# Mutating a helical minibinder against a Pseudonocardia DUF222 protein

The target, from a DUF222 domain-containing protein of Pseudonocardia: MSSVLMHLDEALERVIRLRERLLADPFAEARAERLALLFESEARAWSQLFELTRLRPVWRAALAAELLARQQAARWRERAAVERAIRVHPPEDVSAVRSLAHIGQG

The starting binder, 71 residues long: SLEERLERLKQEIQEAIKEIDEAEDAVEEADGDDRRAAEKDADRKFENLKRLVRAERKSAAALEREKEDSD

Structure prediction before any mutation:
């Protein structure tokens, strides 16, 4: 029993530390995708704690933390999808601006 | 719709949390056989909260898949 809780605590500490490092680094590679995965991992750890304990302050905190982590994971997944779309389909305005620059030289 | 179902589940979760708070207060006020009965009631309410949370997790995941498919 206590070893499962100790492993969950260590996993949460590690995941929270890594997500905070990525949040502090706006230039990190694949930042949105990695943050989404980290928040998903955090949510799973909180859900496991929620399932394992009857201690009122612990399960209340675990449930709230899970829901917040899932919300953040969804936000970062949406951002990752937008960033993937931009990489595949660059905005049309970039091409229009280049065409106008050519005309302006004539 | 999945969005309406999800909102209803979130409301039921909040209500279930209140019911657990009340059940735990009843445990603190009871003694002997009454406390044991109150503890069983609180356990049953906690299992109901777990059921609602699991249902909410499934509904939220289904909504996320629906949003991605409509992109």

The site was mostly helical, with a hydrophobic patch of F50, W59 and L63 bordered by R54, R56, R60, R70, R77, E51 and E66. The binder met the patch with nonpolar side chains from two helices and the border with charged ones.

Every structure and binding effect described here is a computed prediction, not a measurement. Each trial was compared with the reference, the top-ranked design at that point.

## The hydrophobic patch and its rim

Trial 1 changed I to A at position 20, and the binder was predicted to bind more tightly. Alanine still touched the target's W59. Binder I17 reached target L63 and binder D25 formed a salt bridge with target R56, though binder E24 stopped resting against that arginine. A smaller side chain may have let the first helix settle better. This became the reference.

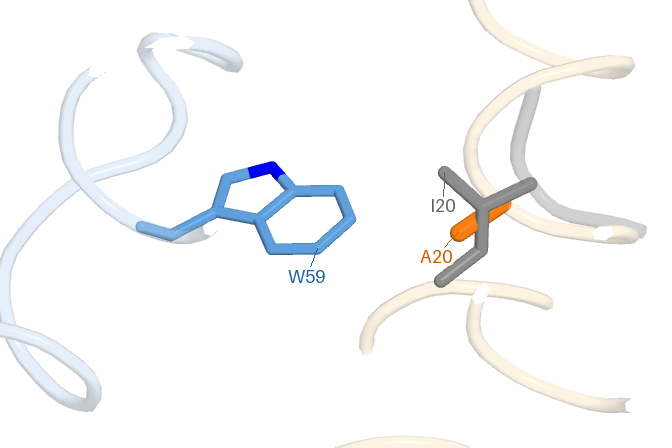
I to A at position 20 beside target W59, with the old side chain gray, the new one orange and target residues blue. Only one of the repeated predictions is pictured each time, with dashes for its possible hydrogen bonds; some don't hold up in repeat predictions, and the text doesn't count them.

Trial 2 combined I to V at position 17 with E to Q at position 64, and came out ahead in the prediction. Valine only grazed the target's W59 and L63, whereas isoleucine had rested against L63. Glutamine lay along target R77 and replaced a salt bridge with a hydrogen bond. Neither mutation could be credited alone, and both were carried forward.

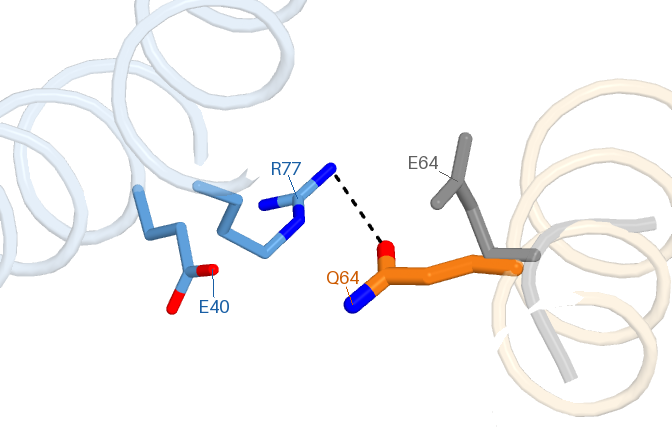
E to Q at position 64, with target E40 and R77.

Trial 3, F to W at position 46 and R to F at position 57, made binding far less likely, by the model, which could not place the binder reliably. Binder F46 had sat against the target's F50, R54 and W59, while binder R57 had formed salt bridges with target E51 and E66. Crowding, lost charge pairing or both could have been responsible.

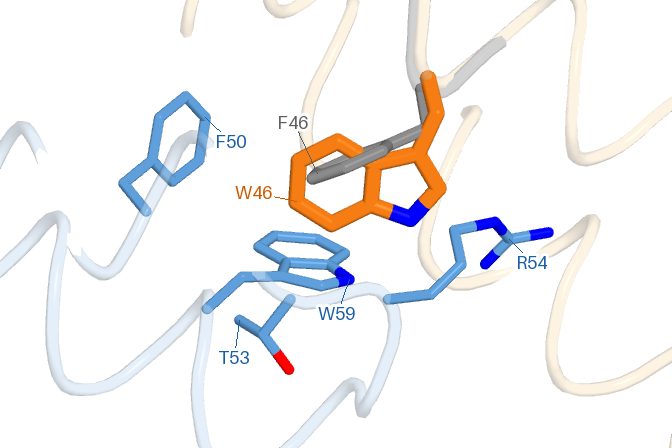
F to W at position 46 near target F50, T53, R54 and W59, with the variant laid onto the earlier design's pose.

In trial 4, E to G at position 28 and E to T at position 56 ranked far lower. The glutamates had paired with the target's R56 and R70, respectively, and neither replacement kept a consistent contact. Glycine also tends to destabilize helices, which may have added to the cost.

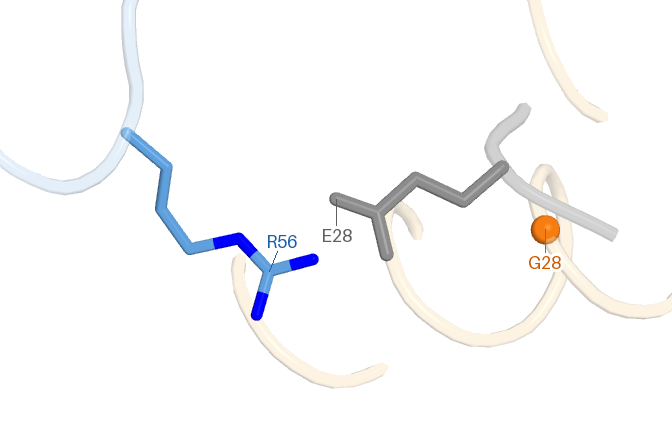
E to G at position 28, with target R56.

Trial 5 changed V to D at position 17 and was predicted to be strongly deleterious. Valine had only brushed the target's W59 and L63, yet aspartate left the binding mode uncertain. Shielding a charge from water beside hydrophobic residues is costly, a plausible reason why such a light contact mattered.

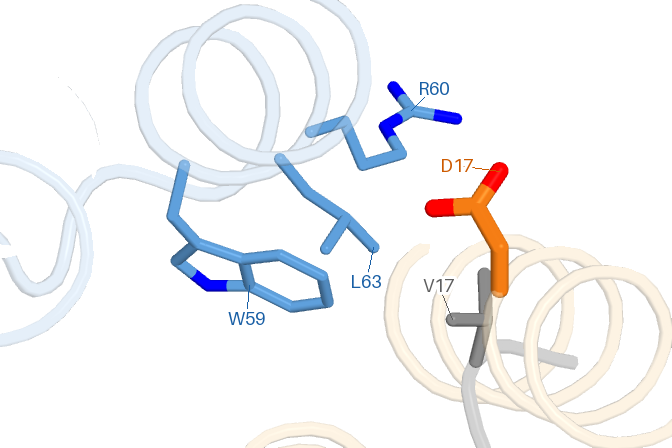
V to D at position 17, with target W59, R60 and L63.

## The charged border

Trial 6 paired E to K at position 28 with A to M at position 60, and fell far behind in the prediction. Lysine put a positive charge by the target's R56 in place of a salt bridge. Methionine made fuller contact with target R70 than alanine had, but binder E56 lost its bridge to R70 and binder Q64 lost touch with target R77.

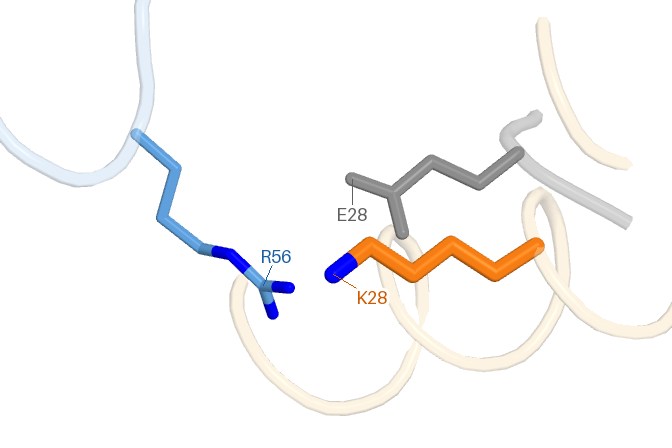
E to K at position 28, with target R56.

With A to E at position 60 in trial 7, the binder was predicted to bind more weakly. Like alanine, glutamate only skimmed the target's R70, and no salt bridge formed. Binder R57 ended up near R70, a like charge, as it had alongside methionine. A longer side chain here may have disturbed its neighbors.

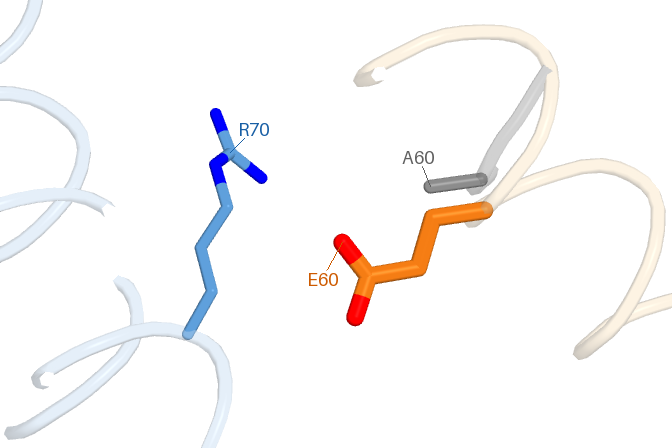
A to E at position 60, with target R70.

## Around the target's F50 and R54

Trial 8, K to L at position 50, was predicted to be neutral, so the reference stayed. Leucine lay against the target's F50 and E51 just as lysine had. This suggested that the hydrocarbon part of lysine mattered more than its charge.

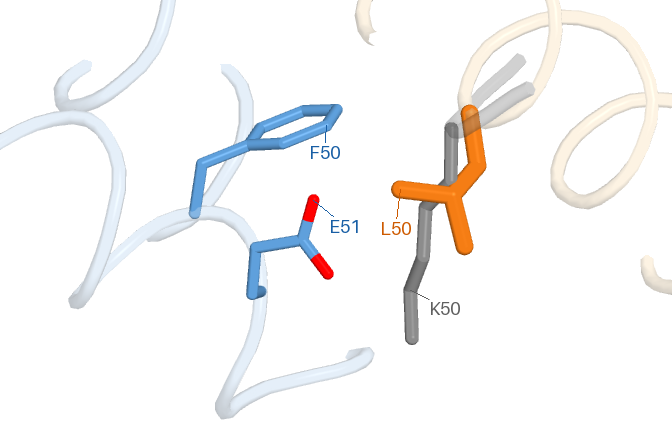
K to L at position 50, with target F50 and E51.

Trial 9 changed F to L at position 46, and the binder was predicted to bind much more tightly. Leucine gave up the target's F50 but stayed against its R54 and W59. Target R54 lost a salt bridge to binder E24, gained one to binder E47 and came to rest against binder D43. Binder K50 also hydrogen-bonded to the backbone of target T53. The smaller side chain probably let this target loop fit more closely. The variant became the reference.

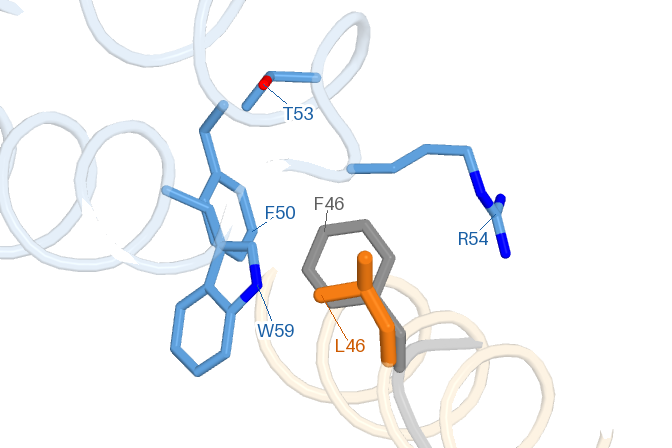
F to L at position 46, with target F50, T53, R54 and W59.

In trial 10, D to R at position 43 and R to E at position 54 ranked far lower. Binder R43 now faced the like-charged target R54, which also lost its bridge to binder E47. The binder's own R54 had paired with target E51, a contact glutamate could not keep. Both reversals undid complementary charges, so either could have contributed.

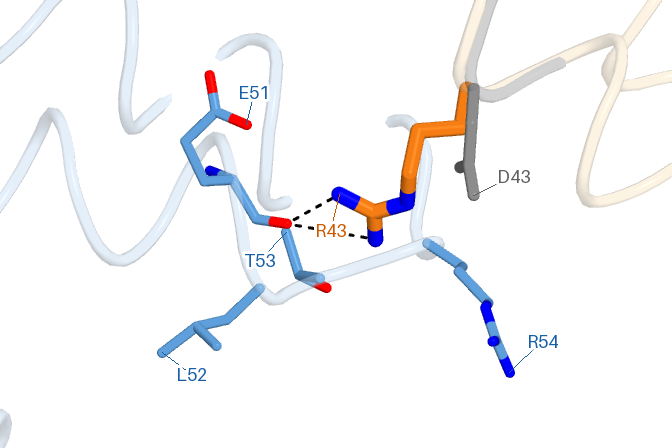
D to R at position 43 near target E51, L52, T53 and R54, with the old binder laid onto the new pose.

## The target's R54, R56 and W59

Trial 11, D to E at position 21 and E to L at position 47, came out behind in the prediction. Binder D21 had formed salt bridges with the target's R56 and R60. The longer glutamate kept the bridge to R60 and a backbone hydrogen bond with R56, but lost the R56 bridge. Leucine dropped the pairing with target R54.

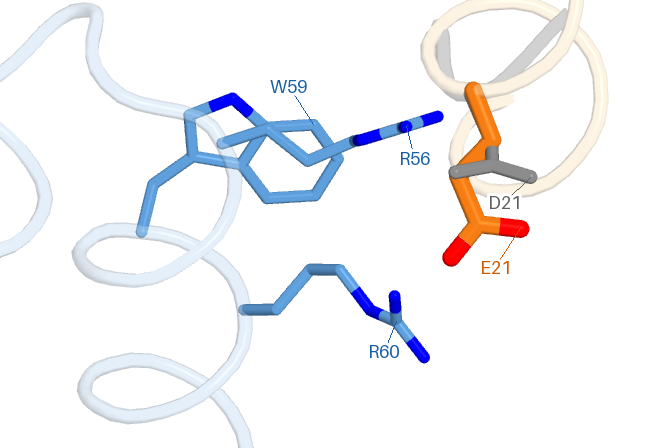
D to E at position 21, with target R56, W59 and R60.

Trial 12 brought L to P at position 46 and E to D at position 47, making the design far less likely to bind, by the model. Aspartate kept the bridge to target R54, while proline touched only target W59. Binder D25 and E28 both lost their bridges to target R56. Proline disrupts helices, so it was the likelier cause.

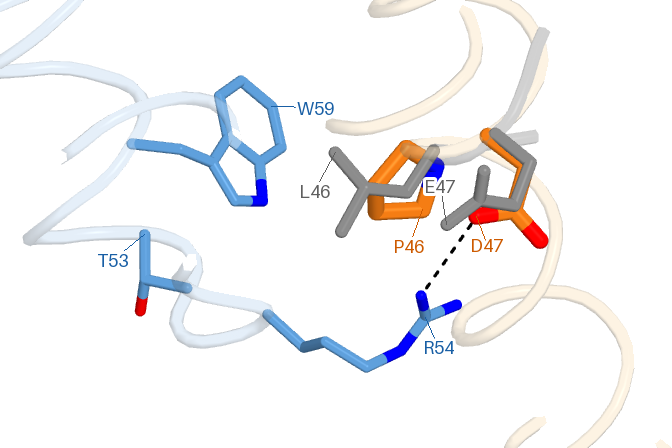
L to P at position 46 and E to D at position 47, with target T53, R54 and W59.

In trial 13, E to R at position 28 and L to S at position 46 were together predicted to be strongly deleterious. Arginine replaced attraction to the target's R56 with repulsion. Serine lost target W59 and scarcely reached target R54, whose bridge to binder E47 disappeared. It was probably too small and polar to replace leucine, though the charge reversal may have mattered too.

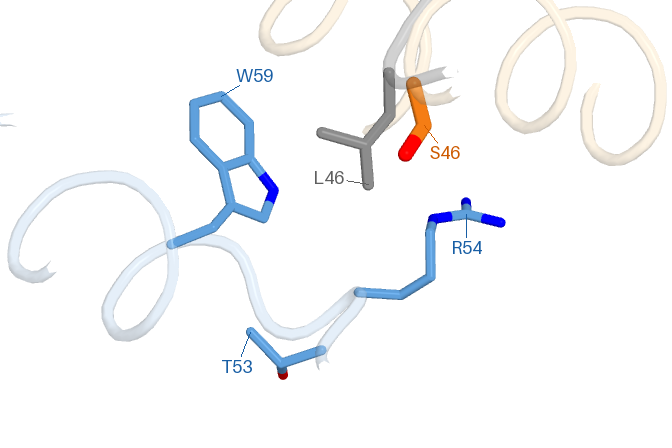
L to S at position 46, with target T53, R54 and W59.

Trial 14 combined E to K at position 28 with R to Y at position 54, and ranked lower. Lysine again set a like charge beside the target's R56, and tyrosine did not preserve the binder arginine's contact with target E51. The effects of the two losses could not be separated.

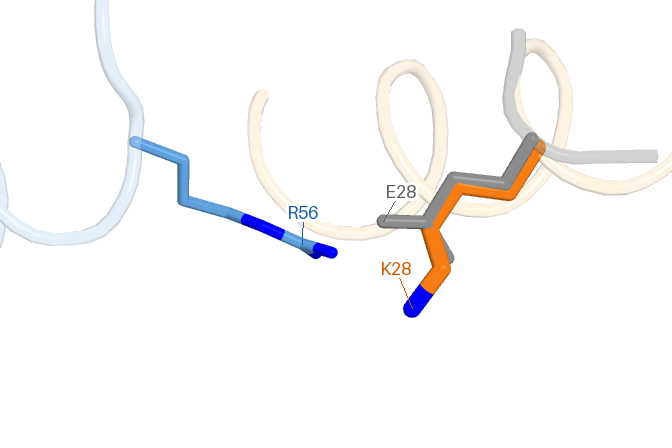
E to K at position 28, with target R56.

After D to E at position 25 in trial 15, binding was predicted to be weaker. Both acids formed a salt bridge with the target's R56, so the contacts did not explain the difference.

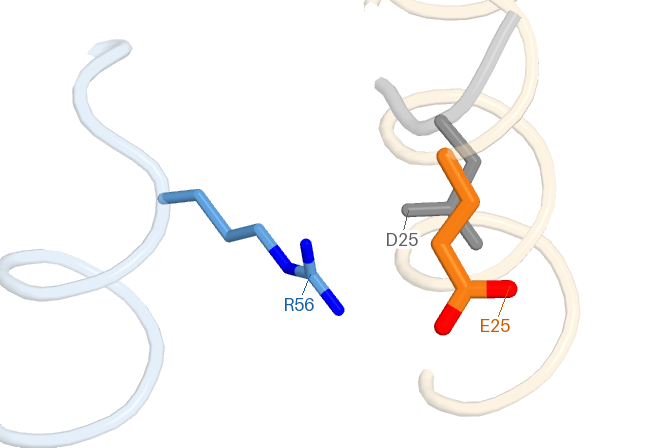
D to E at position 25, with target R56.

Trial 16, E to S at position 47, came out about level in the prediction and was not kept. Serine gave up the salt bridge to the target's R54, and binder D43 no longer leaned on that arginine, though their charge pairing remained. The bridge from position 47 therefore seemed dispensable.

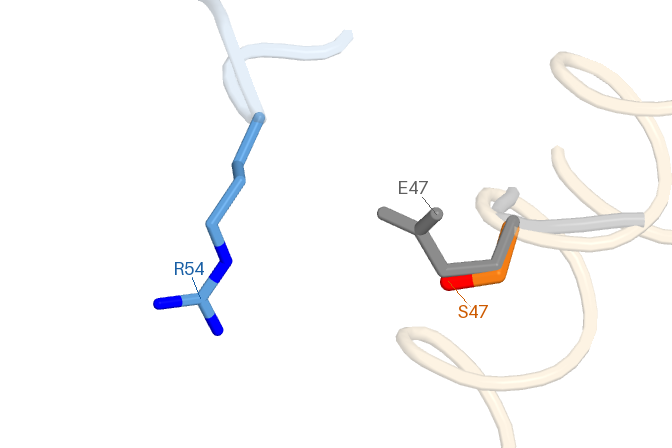
E to S at position 47, with target R54.

## Back at the hydrophobic patch

Trial 17 joined V to I at position 17 with E to A at position 47 and ranked about the same, leaving the reference in place. Isoleucine regained firmer contact with the target's L63, while alanine shed the bridge to target R54. Since serine at 47 had been neutral, valine and isoleucine appeared interchangeable, hinting that Q64 had driven the gain in trial 2.

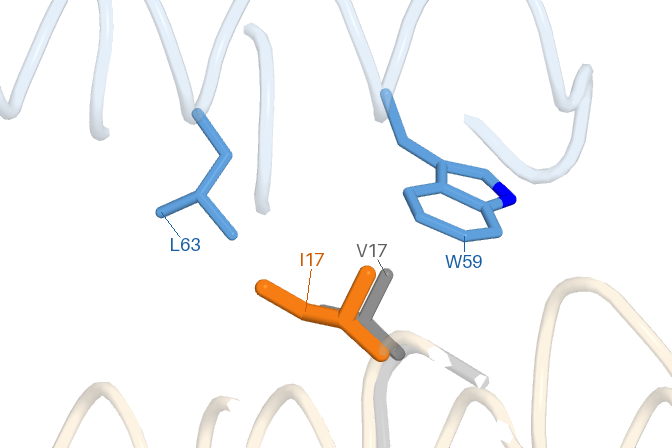
V to I at position 17, with target W59 and L63.

Trial 18 changed L to H at position 49, and the binder became far less likely to bind, by the model, with no dependable placement on the target. Leucine had nestled against the target's F50 and W59. A polar ring was presumably a poor match for those aromatic side chains.

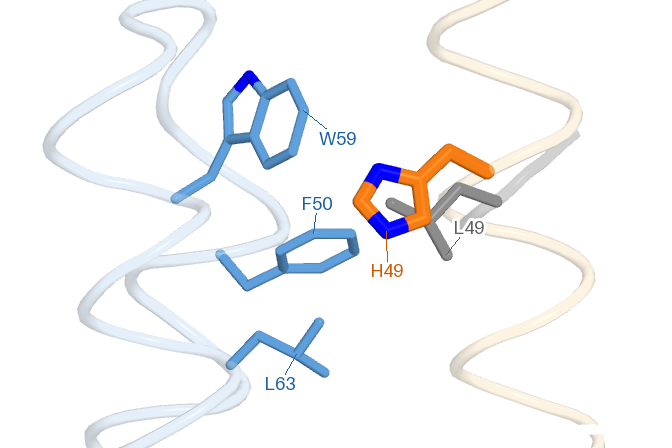
L to H at position 49, with target F50, W59 and L63.

Trial 19, A to R at position 20, was predicted to bind much more weakly. Arginine still touched the target's W59 and added a hydrogen bond to the backbone of target R54, while binder E47 lost its bridge there. New contacts from binder E24 did not compensate. As isoleucine had also ranked below alanine, space was probably limited, and the arginine-rich surroundings may have penalized a positive charge.

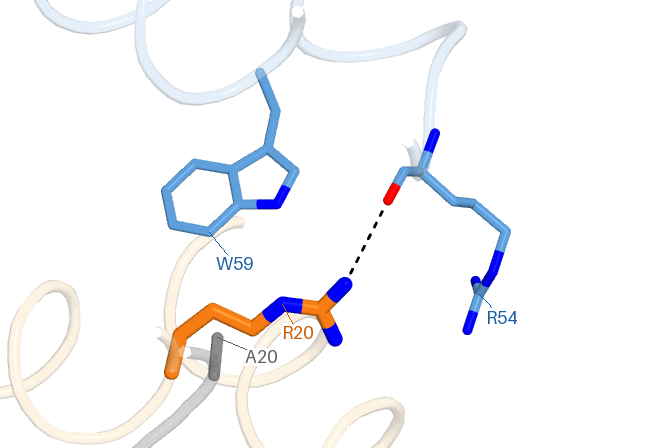
A to R at position 20, with target R54 and W59.

## The whole interface

The best design came from trial 9 and carried V17, A20, L46 and Q64. It ranked far above the start, with a confidently predicted interface.

Its sequence: SLEERLERLKQEIQEAVKEADEAEDAVEEADGDDRRAAEKDADRKLENLKRLVRAERKSAAALQREKEDSD

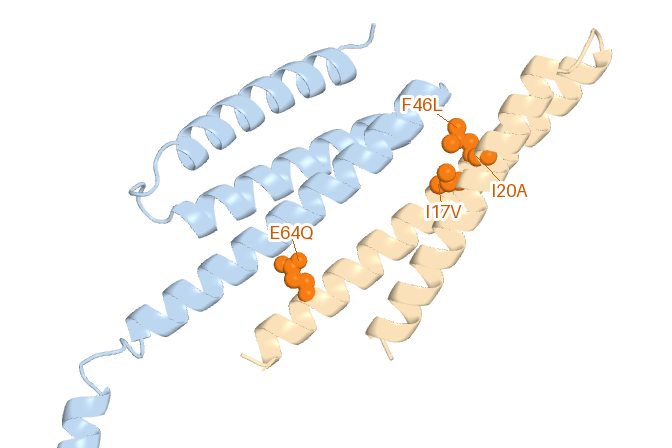
The final complex, with the target pale blue, the binder pale orange and side chains that differ from the start as orange spheres.

The predictions favored modestly sized nonpolar side chains over the target's F50, W59 and L63: alanine at binder position 20, leucine at 46 and 49, and valine or isoleucine at 17. Binder V53 also covered this patch but was never varied. Position 50 accepted lysine or leucine.

Around the patch, the favored design matched charges. Binder D21, D25 and E28 paired with target R56, binder D43 with target R54, and binder E56 with target R70. Binder R54 and R57 met target E51, with R57 also reaching target E66, and binder Q64 lay along target R77. Most of these were changed only in pairs, leaving their individual worth uncertain, while position 47 could do without its acid.

The predictions argued against bulky or polar residues on the patch, proline or glycine in the helices, positive charges facing the target's arginines, and longer side chains at binder positions 25 and 60.